The starting design is a 65-residue minibinder that lays two helices against a mostly helical face of its target, the epoxyqueuosine reductase QueH from a bacterium of the candidate division Zixibacteria.

Target: MKILTHICCGPCLVYPYEKMIREGEHLTGFWYNPNIHPFTEYKERLKSLRKFQDMKQMDIVYQDSYDLERFLQAAMSDLQDRCMHCYILRLTEAARYAKANGFEYFTTTLLVSPYQKLDYIRKVGNDLEAQTGVKFLDLDIVSGYREGRQKAREMGLYMQKYCGCVFSEKERYQKKAKKKKKSISHTPSK

Starting design: GLEENAKLFDDYVKEYEKARKEFNAFKKENKDVGDDDPEVRKEWDRYFAQLIYLMMIILDLAKQQ

Structure prediction before any mutation:
């Protein structure tokens, strides 16, 4: 079974990789993540994935030759459903690559995270199967999230703090800043 | 040629933006309808498939430059 696995990040790859290798599967990873900003965060995540690749001797295709700035401006201008369009962008390229290169299946490490919109990911995967003929491998792997991240720490992989989208980063740390500001105002006022 | 492909790429990116806005308007107009309405669900699936279709064309054109 020839499986193309879209990789969202190093830590998210650990559990799916080990599970599928244990089951006798052959994986080819596919890095395509135009959503990750700023560029220093992108480079850190890519460096971490190369570390995983060297440790595990995994075959990984790195797709970085695409004009993402122009497309991201169009696709990410609508903040209402940005994650859905992000999944469409990333998984469509994975499915296209899988079709062009004779892969029977494609899947994604996004499926391991309980913080992702799994219903949207599955919908995108199933629609791509219908339109490309490449089968979407719907992995039931959320239960491995904590195990995978723990092993990623032990391997010394970069442990990311947000999905990579600057709007997700803003939302996450804006909430933390509001909580700290509220707590400080009660504490020092006497 | 390259100029024609760049124009087609721009046109399909605009079509994707249009389809996204129409989908968002559809979702807003139907946010109170339950998942049990088969006609709303069918239309929802059609909008979704349209976005996937357009994305495949956009990515093909991007490769050709």
């Amino acid at each position: 079974m020839k499986i193309l696995t879209h990789i969202c990040c190093g830590p998210c790859l650990v559990y799916p990789y080990e599970k599928m290798i244990r089951e006798g599967e052959h994986l080819t990873g596919f890095w395509y993540n135009p959503n990750i900003h700023p560029f220093t965060e992108y480079k850190e995540r890519l460096k971490s994935l190369r570390k995983f690749q060297d440790m595990k001797q995994m075959d990984i295709v790195y797709q970085d030759s695409y004009d993402l700035e122009r497309f991201l401006q169009a696709a990410m201008s609508d903040l209402q459903d940005r994650c859905m369009h992000c999944y469409i962008l990333r998984l469509t390229e994975a499915a296209r690559y899988a079709k062009a290169n004779g892969f029977e299946y494609f899947t994604t490490t996004l499926l391991v995270s309980p913080y992702q919109k799994l219903d949207y990911i599955r919908k995108v995967g199933n629609d791509l199967e219908a339109q490309t003929g490449v089968k979407f491998l719907d992995l039931d792997i959320v239960s491995g999230y904590r195990e995978g991240r723990q092993k990623a720490r032990e391997m010394g992989l970069y442990m990311q703090k947000y999905c990579g989208c600057v709007f997700s980063e803003k939302e996450r740390y804006q909430k933390k800043a509001k909580k700290k500001k509220k707590s400080i105002s009660h504490t020092p006022s006497k | 040629g390259l100029e024609e492909n760049a124009k087609l790429f721009d046109d399909y990116v605009k079509e994707y933006e249009k389809a996204r806005k129409e989908f968002n308007a559809f979702k807003k107009e139907n946010k109170d309808v339950g998942d049990d309405d088969p006609e709303v669900r069918k239309e929802w699936d059609r909008y979704f498939a349209q976005l996937i279709y357009l994305m495949m064309i956009i990515l093909d054109l991007a490769k050709q430059q």

The binder's first helix makes largely polar contacts along the target's Arg70 to His85 stretch. Its second helix covers a hydrophobic strip around the target's Ile88, with salt bridges at either end. Nothing here has been assayed: every structure and every effect on binding is a model's prediction. Each mutant is made from, and compared with, the best design so far, the incumbent.

Y53A removes a second-helix tyrosine that only grazes the target's Gln131. The mutation is predicted to be advantageous, and this mutant becomes the incumbent. Alanine keeps the same marginal contact, so the interface offers no explanation, though alanine's preference for helices may contribute.

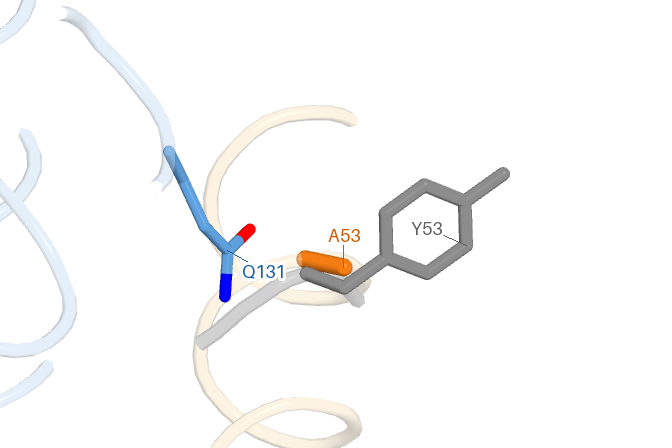
Y53A beside the target's Gln131, with the old side chain in gray, the new one in orange and target residues in blue. In every panel, a dashed line is a polar contact in that particular model; the description keeps to bonds found in a majority of the models.

M55Q puts an amide in place of a methionine resting on the target's Ile88, Leu89 and Thr92. The mutant is expected to be a much weaker binder, and it cannot be placed on the target with confidence. Glutamine has a similar length, but burying its polar tip in this greasy patch is probably costly.

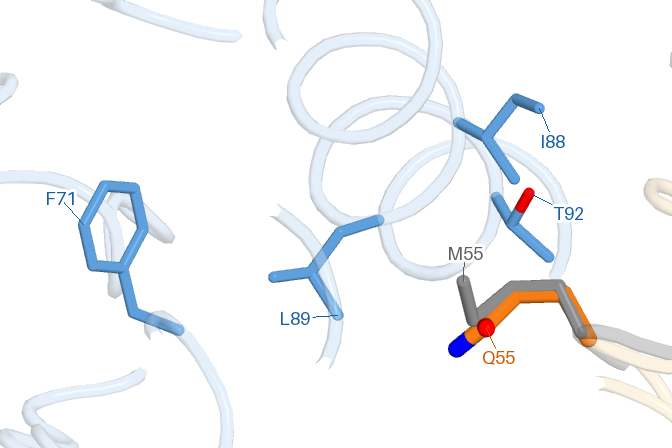
M55Q with the target's Phe71, Ile88, Leu89 and Thr92.

D45N neutralizes a second-helix aspartate that forms a salt bridge with the target's Lys123. The modelled interaction gets weaker. Asparagine still hydrogen-bonds to the lysine, and the binder's Arg20 gains a hydrogen bond to the target's Ala74 backbone, but apparently neither makes up for the lost ion pair.

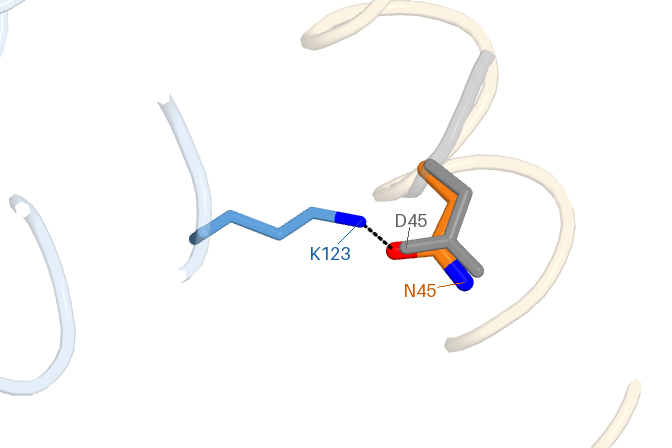
D45N and the target's Lys123.

V13F enlarges a first-helix valine that has no consistent contact with the target. This is predicted to be very damaging, and no reliable binding mode emerges. In the incumbent's arrangement, the ring would lie near the target's Phe71, Ala74 and Ala75, where there may be too little room.

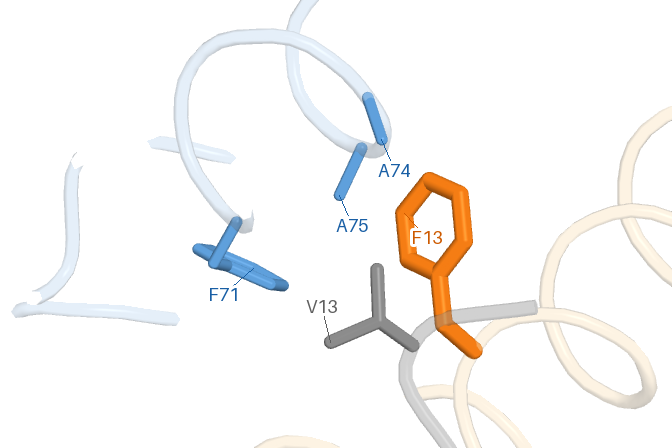
V13F laid onto the earlier design's pose, with the target's Phe71, Ala74 and Ala75.

D45E lengthens the acid paired with the target's Lys123 by one methylene. The modelled interaction becomes far weaker. Glutamate lies against the lysine without forming a salt bridge; the binder's Trp44 loses its own contact with that lysine, while its Met56 picks up the target's Thr132. Taken with the asparagine result, this suggests that the site needs both the charge and the short reach of aspartate.

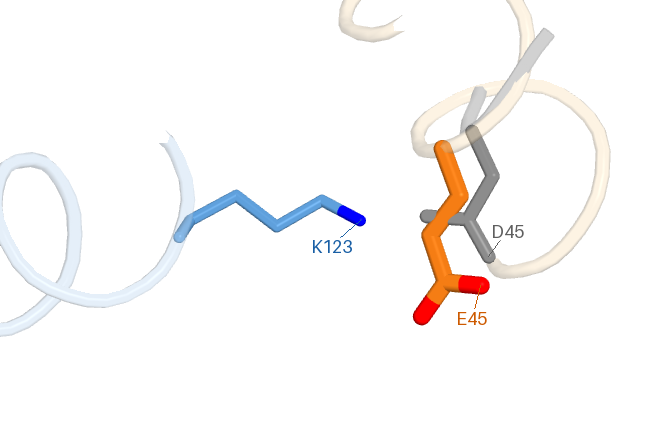
D45E next to the target's Lys123.

F48Y adds a hydroxyl to the second-helix ring that sits on the target's Met84, Lys123 and Val124. It is predicted to be severely harmful, leaving no trustworthy model of the complex. The hydroxyl may be pushed into nonpolar surroundings without a hydrogen-bonding partner.

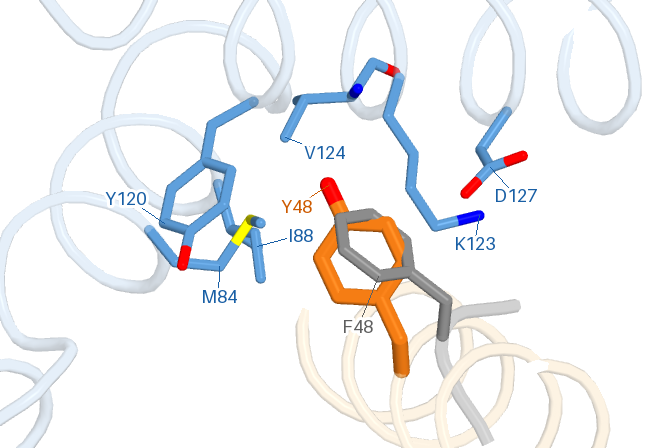
F48Y among the target's Met84, Ile88, Tyr120, Lys123, Val124 and Asp127.

K63M takes the charge off a lysine near the binder's C-terminus that pairs with the target's Glu93. The change is predicted to be tolerated, with no real gain, and the incumbent stays. Methionine just brushes the target's Arg96, while the binder's Arg20 trades contact with Asp78 for a hydrogen bond to the Ala74 backbone. This peripheral salt bridge seems to be worth little.

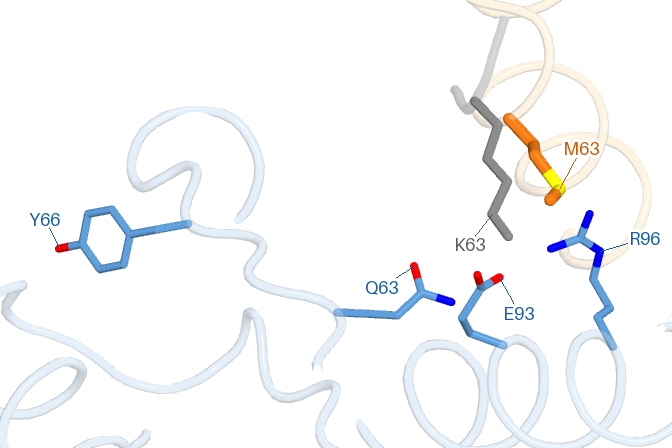
K63M with the target's Gln63, Tyr66, Glu93 and Arg96.

N24K replaces a first-helix asparagine that hydrogen-bonds to Asp78 in a target loop. A much weaker binder is expected. Lysine lies against Asp78 and even forms a salt bridge with it, so the contacts do not account for the loss. Perhaps a short amide fits this loop better than a long, flexible cation.

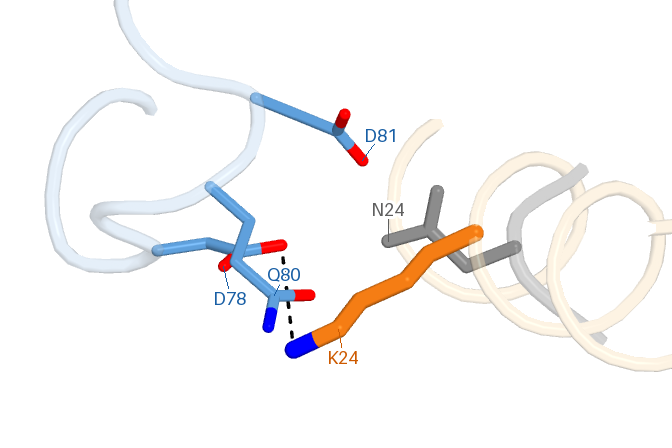
N24K facing the target's Asp78, Gln80 and Asp81.

F48W sets a larger ring on the phenylalanine's patch of target Met84, Lys123 and Val124. It is predicted to be harmless but no improvement, and is not kept. Tryptophan also reaches Ile88 and Tyr120, while the binder's Ile52 loses touch with the target's Gln131. Since this bulkier ring fits, tyrosine's trouble more likely lies in its hydroxyl than in its size.

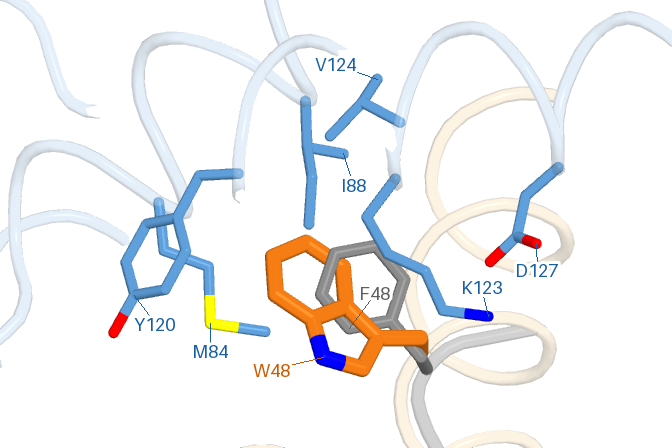
F48W with the target's Met84, Ile88, Tyr120, Lys123, Val124 and Asp127.

M56L puts a branched side chain where a second-helix methionine meets the target's Thr92, Arg96 and Gln131. The modelled interaction is essentially unchanged, so methionine stays. Leucine keeps the first two contacts and exchanges Gln131 for Leu128 and Thr132. Farther off, the binder's Arg20 rearranges and takes over the salt bridge to the target's Asp81 from Lys27. Either aliphatic side chain appears to fill this spot adequately.

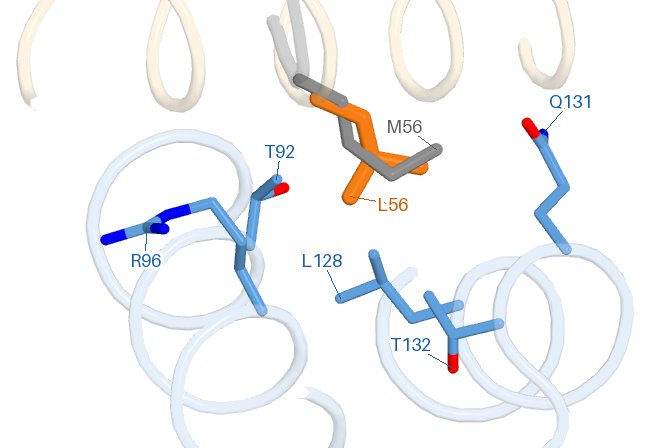
M56L amid the target's Thr92, Arg96, Leu128, Gln131 and Thr132.

M56F tries an aromatic ring against the same Thr92, Arg96 and Gln131. This mutation is predicted to be highly damaging. Phenylalanine keeps all three contacts and adds Thr132, but the target's Gln131 loses both its hydrogen bond to the binder's Ala49 backbone and its contact with Ile52. The rigid ring probably disturbs neighbouring packing in a way that leucine does not.

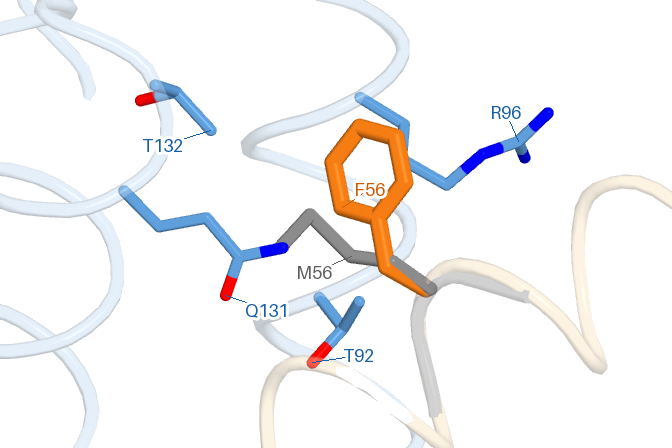
M56F with the target's Thr92, Arg96, Gln131 and Thr132.

R20L swaps a first-helix arginine lying against the target's Asp78 and His85 for a shorter, nonpolar residue. The mutant is expected to be a weaker binder. Leucine touches the same two residues, so packing does not explain the drop; the loss of positive charge beside an acidic loop might.

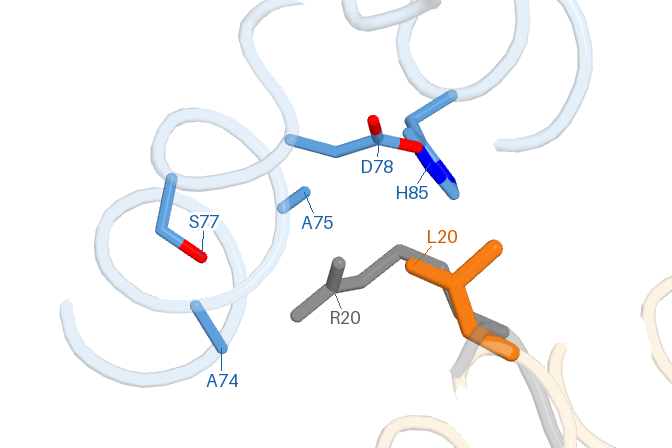
R20L with the target's Ala74, Ala75, Ser77, Asp78 and His85.

K63A cuts the lysine paired with the target's Glu93 back to a methyl group. The modelled interaction gets stronger, and this mutant becomes the incumbent, carrying Y53A with it. Alanine skims the target's Arg96, and the binder's Arg20 again leaves Asp78 for the Ala74 backbone. Methionine produced the same contact changes without a gain, so the benefit may come from having a small, helix-favoring residue at this edge.

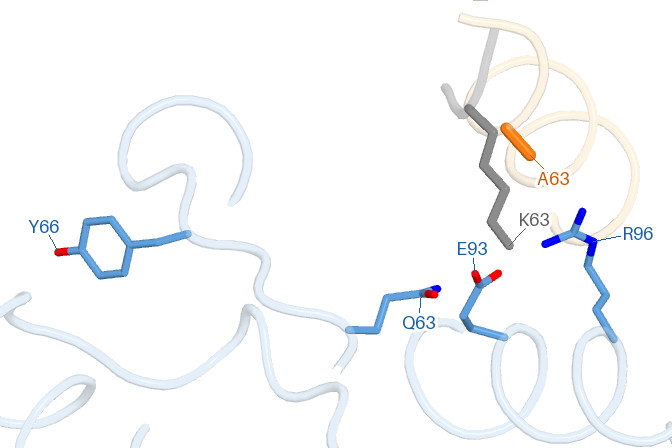
K63A near the target's Gln63, Tyr66, Glu93 and Arg96.

D35E lengthens an aspartate in the binder's connecting loop, which makes no lasting contact with the target. The effect is predicted to be neutral, and the mutation is not carried forward. Glutamate also stays clear of the target, as suits a position outside the interface, and the binder's Met56 merely shifts from Gln131 to Thr132.

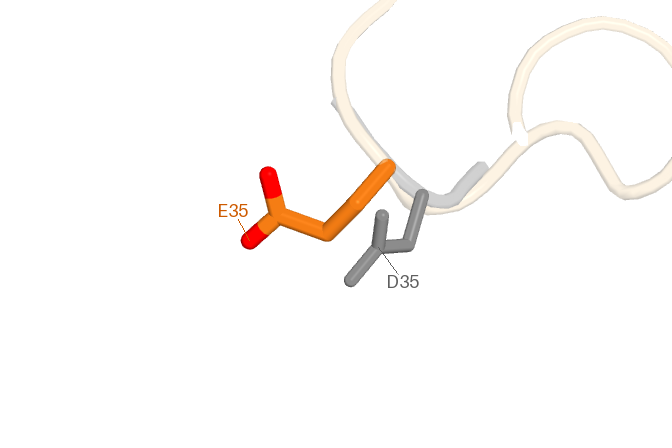
D35E, with no target residue close enough to be drawn.

M55Q is now made in the incumbent bearing both alanines, where the methionine still rests on the target's Ile88, Leu89 and Thr92. Again the modelled interaction gets much weaker. This time glutamine can be placed, and it touches all three residues. Elsewhere, the target's Ser77 switches its hydrogen bond from the binder's Glu17 to Arg20, and Met56 gains Thr132. Occupying the patch is apparently not enough when the side chain is polar.

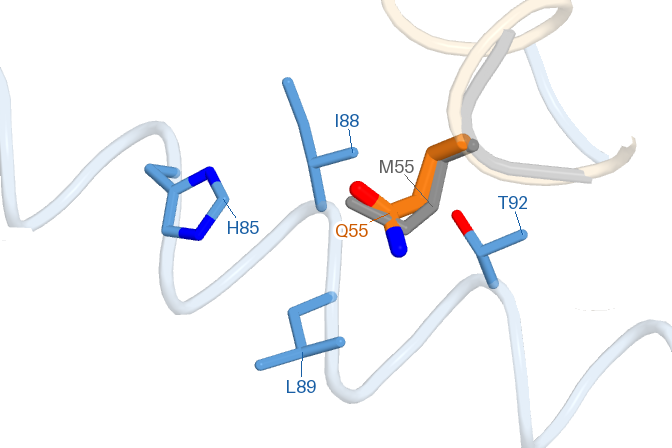
M55Q with the target's His85, Ile88, Leu89 and Thr92.

F48W returns in this background, where the phenylalanine contacts the target's Met84, Ile88, Lys123 and Val124. It is once more predicted to be tolerated, without displacing the incumbent. Tryptophan adds Tyr120, and the binder's Leu51 gains Met84. Phenylalanine may already cover the part of this surface that matters.

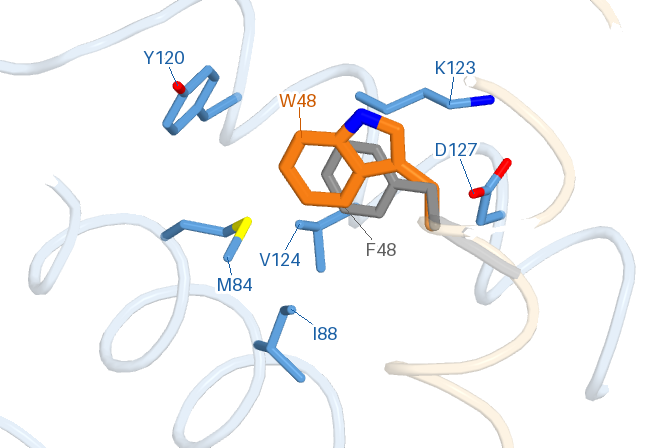
F48W surrounded by the target's Met84, Ile88, Tyr120, Lys123, Val124 and Asp127.

R20L now removes an arginine that hydrogen-bonds to the target's Ala74 backbone, pairs with Asp81 and leans on His85. It is predicted to be harmful, and the incumbent stands. Leucine makes only glancing contact with Ala74, Ser77, Asp78 and Met84. The binder's Glu17 and Asn24 lose their hydrogen bonds to Ser77 and Asp78, although Asn24 finds the Ser77 backbone and Lys27 pairs with Asp78. Both leucine mutants suggest that this polar region prefers arginine's reach and charge.

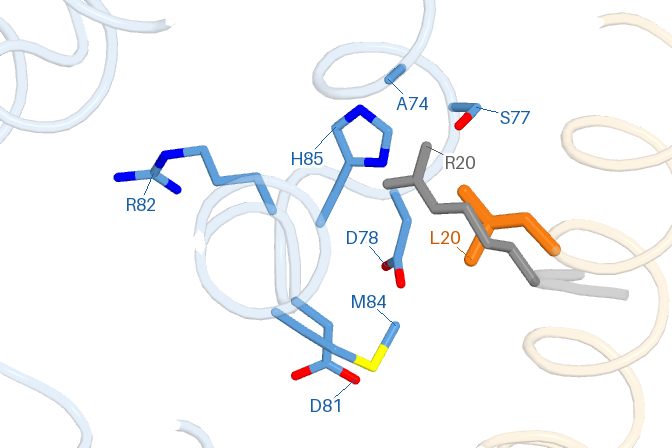
R20L with the target's Ala74, Ser77, Asp78, Asp81, Arg82, Met84 and His85.

The best design overall carries Y53A and K63A. It is expected to be a stronger binder than the starting design, and its interface is modelled with confidence.

Final design: GLEENAKLFDDYVKEYEKARKEFNAFKKENKDVGDDDPEVRKEWDRYFAQLIALMMIILDLAAQQ

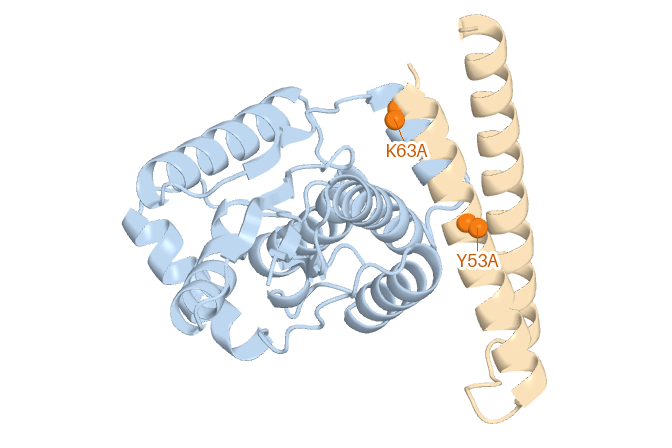
The whole final complex, with the target in pale blue, the binder in pale orange and the side chains that differ from the start as orange spheres.

Against this target, the predictions favor a hydrophobic second-helix face with well-placed polar groups around it. Binder position 55 wants a nonpolar side chain such as methionine over the target's Ile88, Leu89 and Thr92. Position 48 takes phenylalanine or tryptophan, and position 56 takes methionine or leucine. The binder's Leu51, Ile52 and Leu59 complete that face, and Tyr16 and Asp60 engage the target's His85 and Arg96, though none of these was varied.

Around the core, the predictions favor binder Asp45 opposite the target's Lys123, and Arg20 and Asn24 beside the loop bearing Asp78 and Asp81. Alanine does well at the marginal positions 53 and 63. The choices to avoid are glutamine at 55, tyrosine at 48, phenylalanine at 13 or 56, asparagine or glutamate at 45, leucine at 20 and lysine at 24.